# Mutating an antibody Fv against a DUF1918 domain-containing protein

The target is a DUF1918 domain-containing protein: MEAVELKQTIQLAVGDTLVSATGSVYEITKLARVGRGIRVHYVTEAGHAGRFTAAPDAVTRVRRSGSLQAA

Starting Fv, numbered sequentially along its heavy (H:) and light (L:) chains: VH: EVTLKESGPALVKPTQTLTLTCTFSGFSLSTSVISMGWIRQPPGKALEWLANIWSGDSKNYNPSLKNRLTISKDTSKNQVVLTMTNMDPVDTATYYCARKRISNFLVWGQGTMVTVSS VL: DIQMTQSPSSLSASVGDRVTITCLASEDIDDILAWYQQKPGKAPKLLIYAASYLQSGVPSRFSGSGSGTDYTLTISSLQPEDFATYYCQQARSLPITFGGGTKVEIK

The two are predicted to dock like this:
């Protein structure tokens, strides 16, 4: 089971990995303020790049940051 | 502490199949967000991505290697295995395994040199 | 496939110099670019991800910049431990591809 934590969209950072309920993963590559929302850009393992816009207080599932440490 | 170590033969003859094992510690492949990849580097040349595997068993392969590659995992042994068929002297390289994020390779093994020669 | 062209292929510099290494992608990679340092006989080490973000534990003298197809790694004041080969790498699309490398040597 993947160690995840809940973050609001406003708390996300580039390099964070979002984890869907089904276990699909999306690495954040850019974040931008767009009106009252936050545009989140991402890339997948399949080489698909995409984006979505969410409210700053919308809750997301994020892989716990300590799980991918360099030596 | 995350560690990775490649193991396999140092010398392979042309046409033989290479099998490399990456043994790791400090994390589990039981989650779908963990990815492991293989990269090679011919002496004095650039790095070339080979394949990656997710803990959920999704796989990606470098298409330039035309079905010569198979990647698999054994979660009970903390191992990822790469098989490369029909080896040729141009495949002589150091082979690395690495734990990856989606866009980059975060933790690398020390590498293992494989020479393909008659 | 996205090709990554690094320049220069090699350079000589003195301790304290500002060093700039360029990576050109054959198409827009939307900042999905990493930089690595590799010392002889060692595995590569991640320095920069997402074009400009410094990996944890990497000295602040390293920085990345650029957008679109043109990207740059800068070492603001070269240290003795920075003599190595540097590679860029894109992951905007598969296959993942690396630049040809830039060898930084002591002058």
């Amino acid at each position: 089971m993947e160690a995840v934590e809940l973050k609001q969209t406003i708390q996300l950072a580039v390099g964070d990995t979002l984890v869907s309920a089904t276990g699909s993963v999306y690495e954040i590559t850019k974040l931008a303020r767009v009106g009252r929302g936050i545009r989140v850009h991402y890339v997948t393992e399949a080489g698909h790049a995409g984006r979505f816009t969410a409210a700053p207080d919308a809750v997301t599932r994020v892989r716990r940051s300590g799980s991918l440490q360099a030596a | 502490e995350v560690t990775l170590k490649e193991s396999g033969p140092a010398l392979v003859k042309p046409t033989q199949t290479l099998t490399l094992t990456c043994t790791f510690s400090g994390f589990s492949l039981s989650t779908s967000v963990i990815s492991m990849g293989w990269i090679r580097q011919p002496p004095g040349k650039a790095l070339e991505w080979l394949a990656n595997i997710w803990s959920g068993d999704s796989k990606n392969y470098n298409p330039s290697l035309k079905n010569r590659l198979t990647i698999s995992k054994d979660t009970s042994k903390n191992q990822v295995v790469l098989t490369m068929t029909n080896m040729d002297p141009v495949d002589t390289a150091t082979y690395y395994c690495a734990r990856k994020r989606i866009s980059n390779f975060l933790v690398w093994g020390q590498g293992t040199m494989v020479t393909v020669s008659s | 496939d996205i090709q990554m062209t690094q320049s220069p292929s090699s350079l000589s510099a003195s301790v304290g110099d500002r060093v700039t290494i360029t990576c050109l992608a054959s198409e827009d990679i939307d900042d999905i670019l990493a930089w690595y340092q590799q010392k002889p006989g060692k595995a590569p080490k991640l320095l920069i991800y997402a074009a400009s973000y410094l990996q944890s534990g990497v000295p602040s003298r390293f920085s990345g910049s650029g957008s679109g197809t043109d990207y740059t790694l800068t070492i603001s004041s070269l240290q003795p431990e920075d003599f190595a080969t540097y590679y860029c790498q894109q992951a905007r699309s598969l296959p993942i591809t690396f630049g040809g490398g830039t060898k930084v040597e002591i002058k």

Every structure and outcome here was computed, and none was measured.

## Mutant 1

According to the model, H:I102G + H:L106V likely diminished binding greatly. H:I102, in CDR-H3, had rested against target V25 to E27 and V43 to E45, and H:L106 against target L68 and Q69. The mutant could not be placed reliably on the target. Glycine has no side chain to fill the isoleucine's space, a plausible cause, though the valine may have contributed.

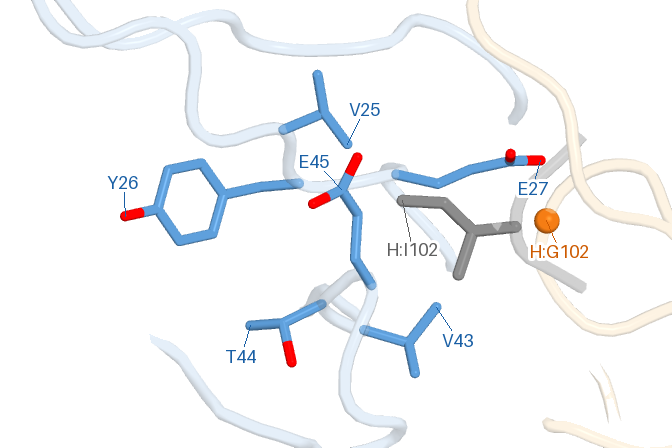
H:I102G beside target V25 to E27 and V43 to E45, with the old side chain gray, the new residue orange and the target blue. The close-ups each come from a single predicted structure, whose polar contacts are dashed; some don't hold up in repeat predictions, and the text doesn't count them.

## Mutant 2

With H:T31V + H:S32D, predicted affinity was maintained, and the starting design remained the current lead. In CDR-H1, H:T31 had grazed target E2 and H:S32 target G23. The valine found no lasting partner and the aspartate only brushed target S67, suggesting that little depended on these marginal contacts.

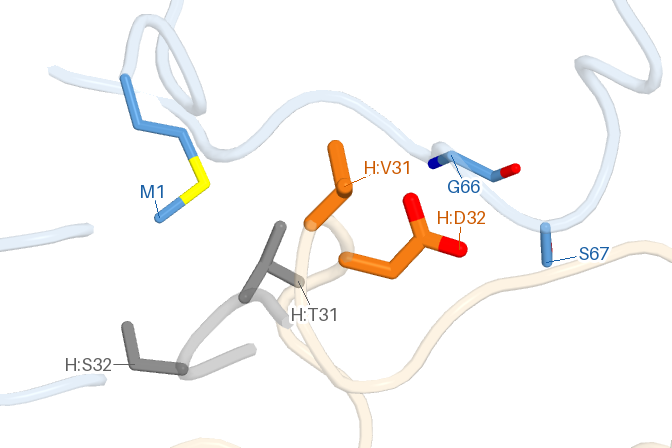
H:T31V + H:S32D near target M1, G66 and S67, with the old binder overlaid on the new pose.

## Mutant 3

Relative to the current lead, H:S32Y + H:K100V made the modelled interaction stronger, and both mutations were kept. The tyrosine traded a faint contact with target G23 for one with E2, while H:100 engaged the target as neither lysine nor valine. The contacts did not explain the gain.

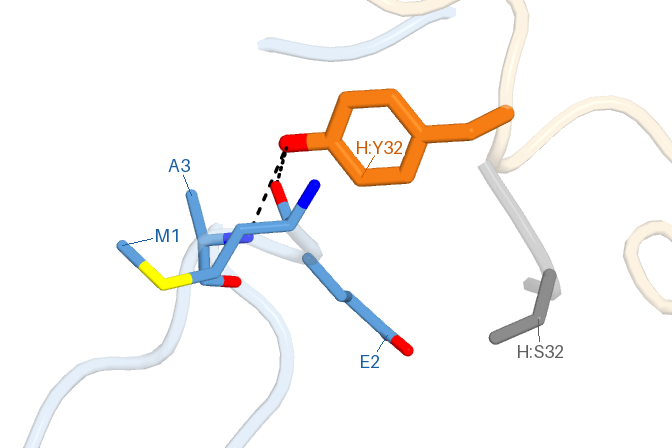
H:S32Y near target M1, E2 and A3, with the old binder overlaid on the new pose.

## Mutant 4

The model indicated that H:Y32S + H:R101L likely reduced binding sharply. H:Y32 had skimmed target E2, and H:R101, in CDR-H3, target G15 and E27. No dependable complex emerged afterwards. Removing a positive charge near acidic E27 may have hurt, but the tyrosine was lost at the same time.

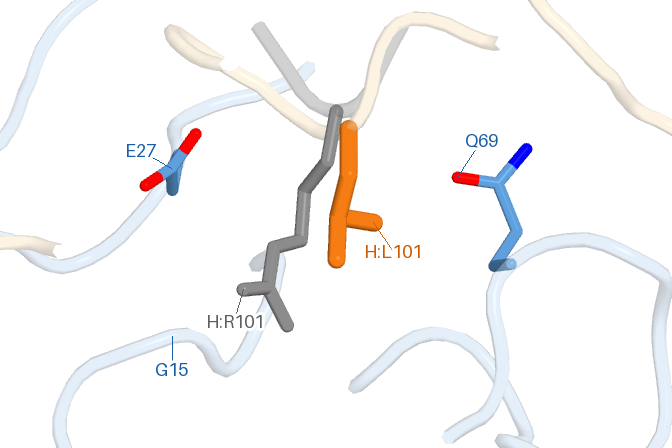
H:R101L superimposed on the earlier pose, near target G15, E27 and Q69.

## Mutant 5

Next came H:V33D + H:R101K, and predicted affinity worsened. H:V33 had leaned on target E2, whereas the aspartate held no stable contact, perhaps because both were acidic. The lysine hydrogen-bonded to the backbone of target G15 and lay against E27. Even these sensible-looking contacts did not make the pair worth keeping.

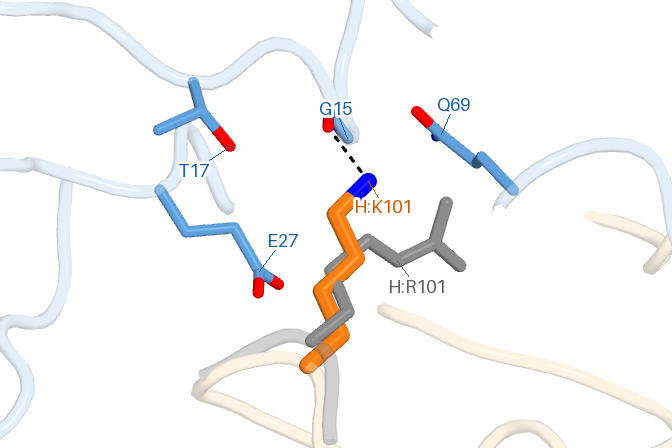
H:R101K with target G15, T17, E27 and Q69.

## Mutant 6

H:G56S + L:R92M strengthened the computed interaction, and this mutant became the current lead. The serine, in CDR-H2, just reached target E45, where glycine had made no lasting contact. In CDR-L3, methionine lay against target A49 as arginine had. A nonpolar side chain may suit alanine's methyl group better, although neither mutation was tested alone.

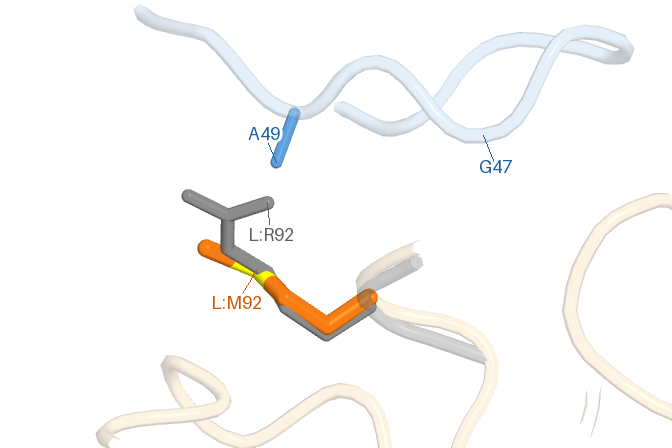
L:R92M with target G47 and A49.

## Mutant 7

By the model's account, H:S35D + H:N104R likely left binding about the same, so the pair was not kept. H:N104 had only grazed target E27. Arginine formed a salt bridge with it, and H:I102 gained a backbone hydrogen bond to the same residue. However, H:D35 put a negative charge near target E45, where serine had been uninvolved. Attraction and repulsion may have cancelled.

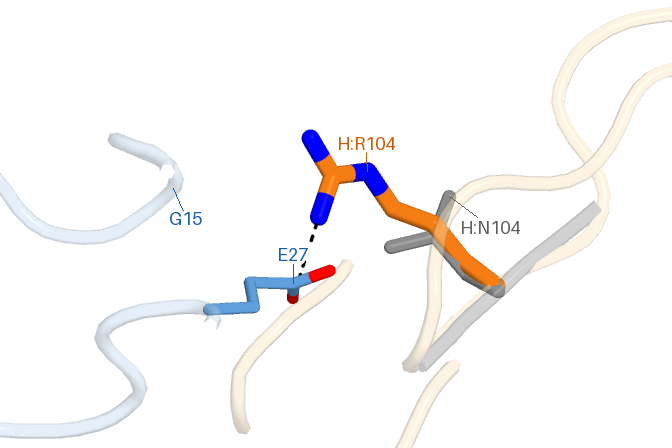
H:N104R with target G15 and E27.

## Mutant 8

With H:L106I + L:I32F, predicted affinity fell steeply. H:L106 no longer held a stable contact in the current lead, but L:I32, in CDR-L1, sat against target T29 and V43. The mutant's position on the target was uncertain. A phenyl ring may have been too large for this strand surface, though branching at H:106 could also have disturbed CDR-H3.

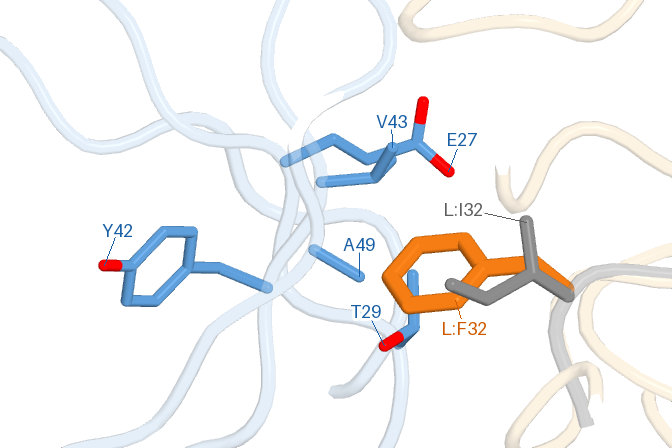
L:I32F superimposed on the earlier pose, near target E27, T29, Y42, V43 and A49.

## Mutant 9

Compared with the current lead, H:W54R + H:R99Q made the modelled interaction far weaker. H:W54, in CDR-H2, had rested on target E45, and arginine kept that contact while adding a salt bridge. Glutamine only skimmed target L68, against which H:R99 had lain. The binder shifted, and H:Y32 also lost L68. The salt bridge apparently could not offset losing the aromatic ring, the loop contacts or both.

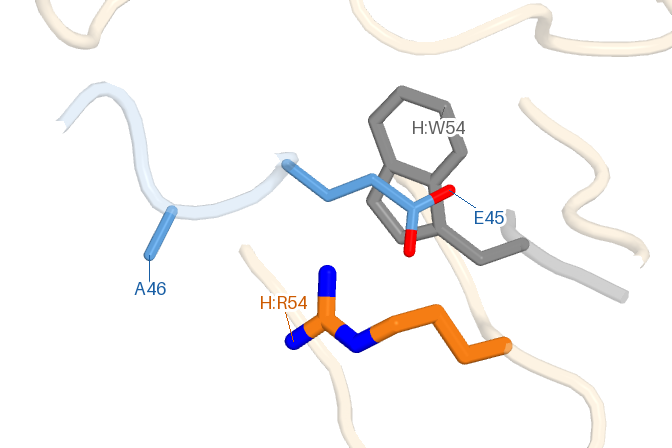
H:W54R with target E45 and A46.

## Mutant 10

The model suggested that H:I102R + L:M92N likely diminished binding severely. H:I102 had covered target V25, E27 and V43 to E45, and L:M92 had met target A49. With both made polar, no trustworthy arrangement was found. Despite its glutamates, the patch under H:102 may need a compact hydrophobic residue more than a positive charge.

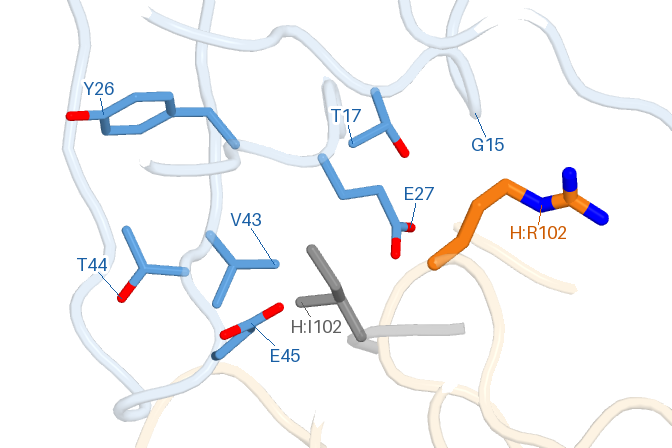
H:I102R superimposed on the earlier pose, near target Y26, E27 and V43 to E45.

## Mutant 11

H:W54Y + H:I102R followed, and predicted affinity was much worse. The tryptophan had lain on target E45 and the isoleucine across the adjoining strands, but their replacements could not be located with confidence. A repeat of this result with a different partner pointed to H:I102R, without isolating it.

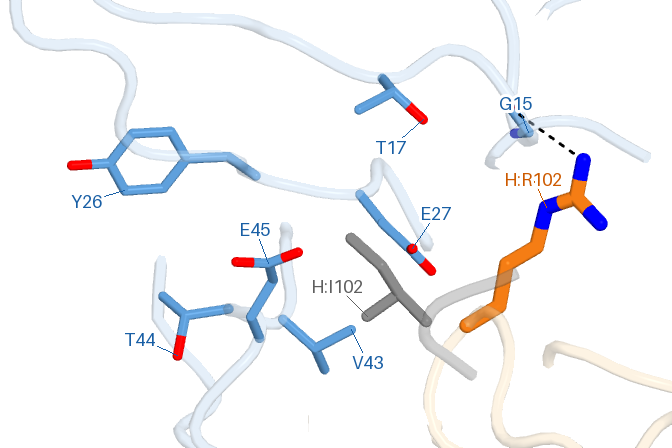
H:I102R with target G15, T17, Y26, E27 and V43 to E45.

## Mutant 12

Against the current lead, H:N104R + H:F105I made the computed interaction stronger, and both were carried forward. Arginine again turned a glancing contact with target E27 into a salt bridge. H:I102 gained a backbone hydrogen bond to target E27 while losing V25, and L:L94 picked up target G47. H:105 had no stable target contact before or after. Unlike in mutant 7, no added aspartate faced target E45, which may have let the salt bridge pay off. Alternatively, H:I105 may have helped shape the loop.

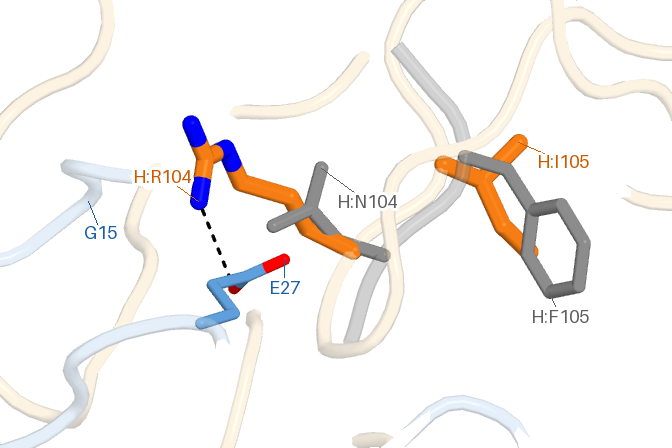
H:N104R + H:F105I with target G15 and E27.

## Mutant 13

According to the model, H:W54Y + H:I102Y likely weakened binding greatly. H:Y54 stayed on target E45 and added a hydrogen bond to its backbone. H:Y102 touched target V25, E27 and E45, but lacked the isoleucine's contacts with V43 and T44 and its backbone bond to E27. The larger ring probably kept CDR-H3 from seating closely.

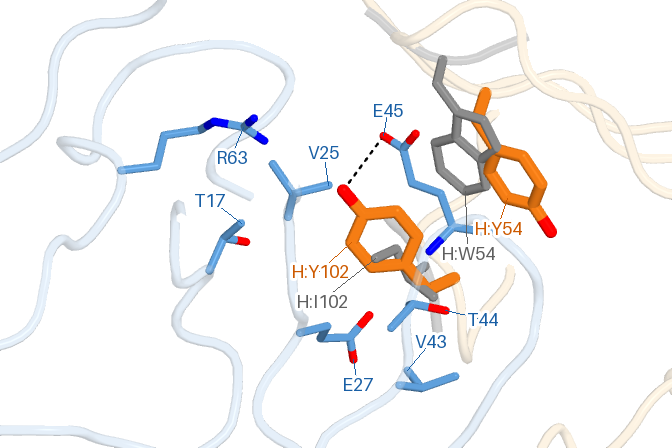
H:W54Y + H:I102Y with target V25, E27 and V43 to E45.

## Mutant 14

With L:D30R + L:M92G, predicted affinity dropped markedly. L:D30, in CDR-L1, had formed a salt bridge with target K30 and a hydrogen bond with target H41. Arginine lay on target A49 instead, and L:D31 lost its hold on K30. Glycine gave up the methionine's contact with target A49 and merely brushed G47. Charge reversal beside a lysine and lost packing were both plausible causes.

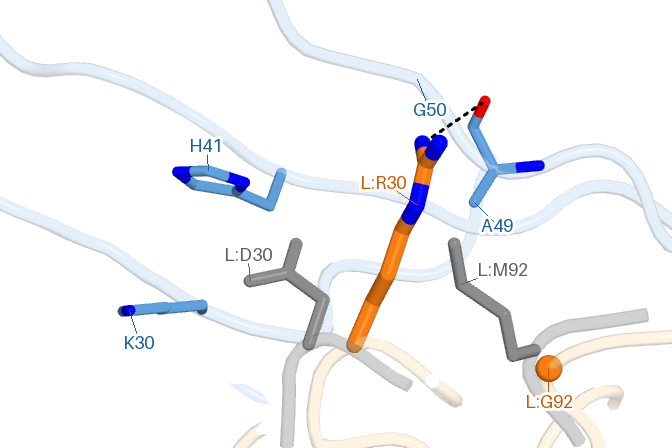
L:D30R + L:M92G with target K30, H41, A49 and G50.

## Mutant 15

Relative to the current lead, H:I102V + L:Y49F made the modelled interaction much weaker. Valine preserved the isoleucine's backbone bond to target E27 and its packing there and along V43 to E45. In the framework, phenylalanine settled against target V14, which tyrosine had only grazed. The contacts offered no explanation for so large a loss from such conservative mutations.

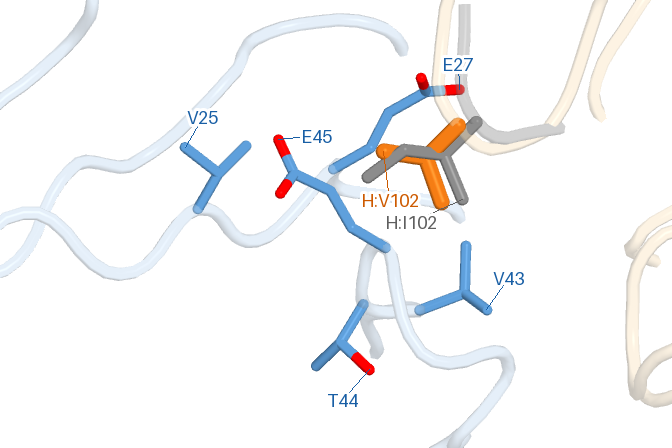
H:I102V with target V25, E27 and V43 to E45.

## Mutant 16

In the model, H:Y32S + H:V33D likely had little effect on binding, and the current lead stayed. Serine gave up the tyrosine's packing against target S67 and L68 and just reached E2. The binder shifted, and H:D33 formed a salt bridge with target R63, where valine had lacked a stable partner. That gain may have balanced the loss. In mutant 5 the same aspartate had found no partner, so its role seemed to depend on context.

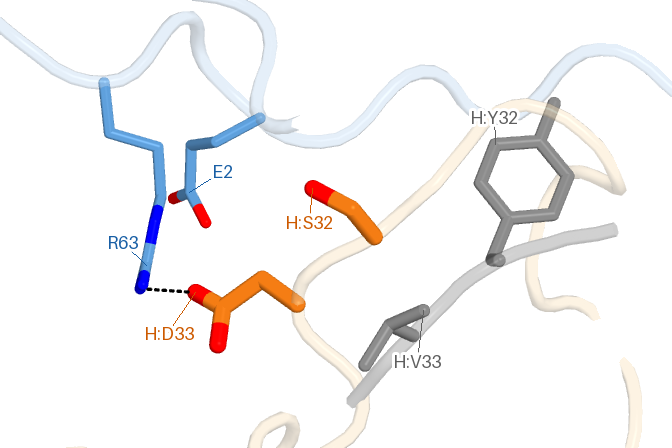
H:Y32S + H:V33D near target E2 and R63, with the old binder overlaid on the new pose.

## The final design

Mutant 12 was the best overall, with predicted binding far better than the start and a confidently modelled interface. It carried H:S32Y + H:G56S + H:K100V + H:N104R + H:F105I + L:R92M.

Final sequence: VH: EVTLKESGPALVKPTQTLTLTCTFSGFSLSTYVISMGWIRQPPGKALEWLANIWSSDSKNYNPSLKNRLTISKDTSKNQVVLTMTNMDPVDTATYYCARVRISRILVWGQGTMVTVSS VL: DIQMTQSPSSLSASVGDRVTITCLASEDIDDILAWYQQKPGKAPKLLIYAASYLQSGVPSRFSGSGSGTDYTLTISSLQPEDFATYYCQQAMSLPITFGGGTKVEIK

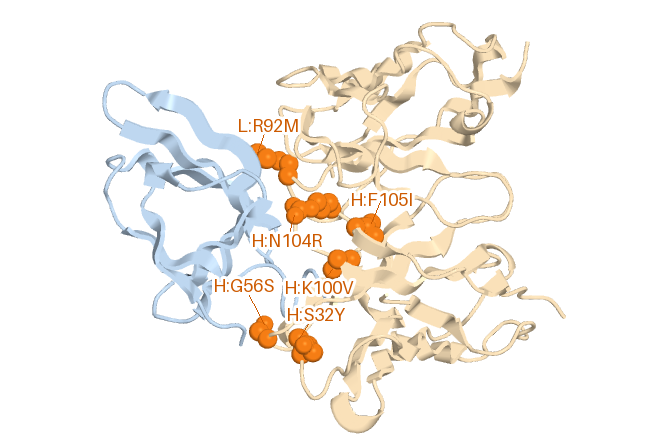
The final complex, with the target pale blue, the binder pale orange and side chains that differ from the start as orange spheres.

## What this target wants from a binder

Because mutations came in pairs, single-residue preferences remained inferences. The predictions favored isoleucine at H:102, lying across target E27 and V43 to E45. Target E27 also took hydrogen bonds from the H:I102 backbone and H:S103, and a salt bridge from arginine at H:104.

Around that core, they favored acidic L:D30 and L:D31 facing target K30, and aliphatic side chains at L:32, L:92 and L:94 against target T29, A49 and the A46 to G47 stretch, respectively. Tryptophan at H:54 covered target E45, while H:Y32 and H:R99 met the target's S67 to Q69 loop, though the tyrosine appeared replaceable.

The predictions argued against any tested substitute at H:102, whether smaller, aromatic or charged. They also suggested avoiding a positive charge at L:30, extra bulk at L:32, leucine at H:101, loss of the H:54 tryptophan and, more tentatively, an acid near target E45. An added salt bridge or hydrogen bond brought no predicted gain when the central packing was given up with it.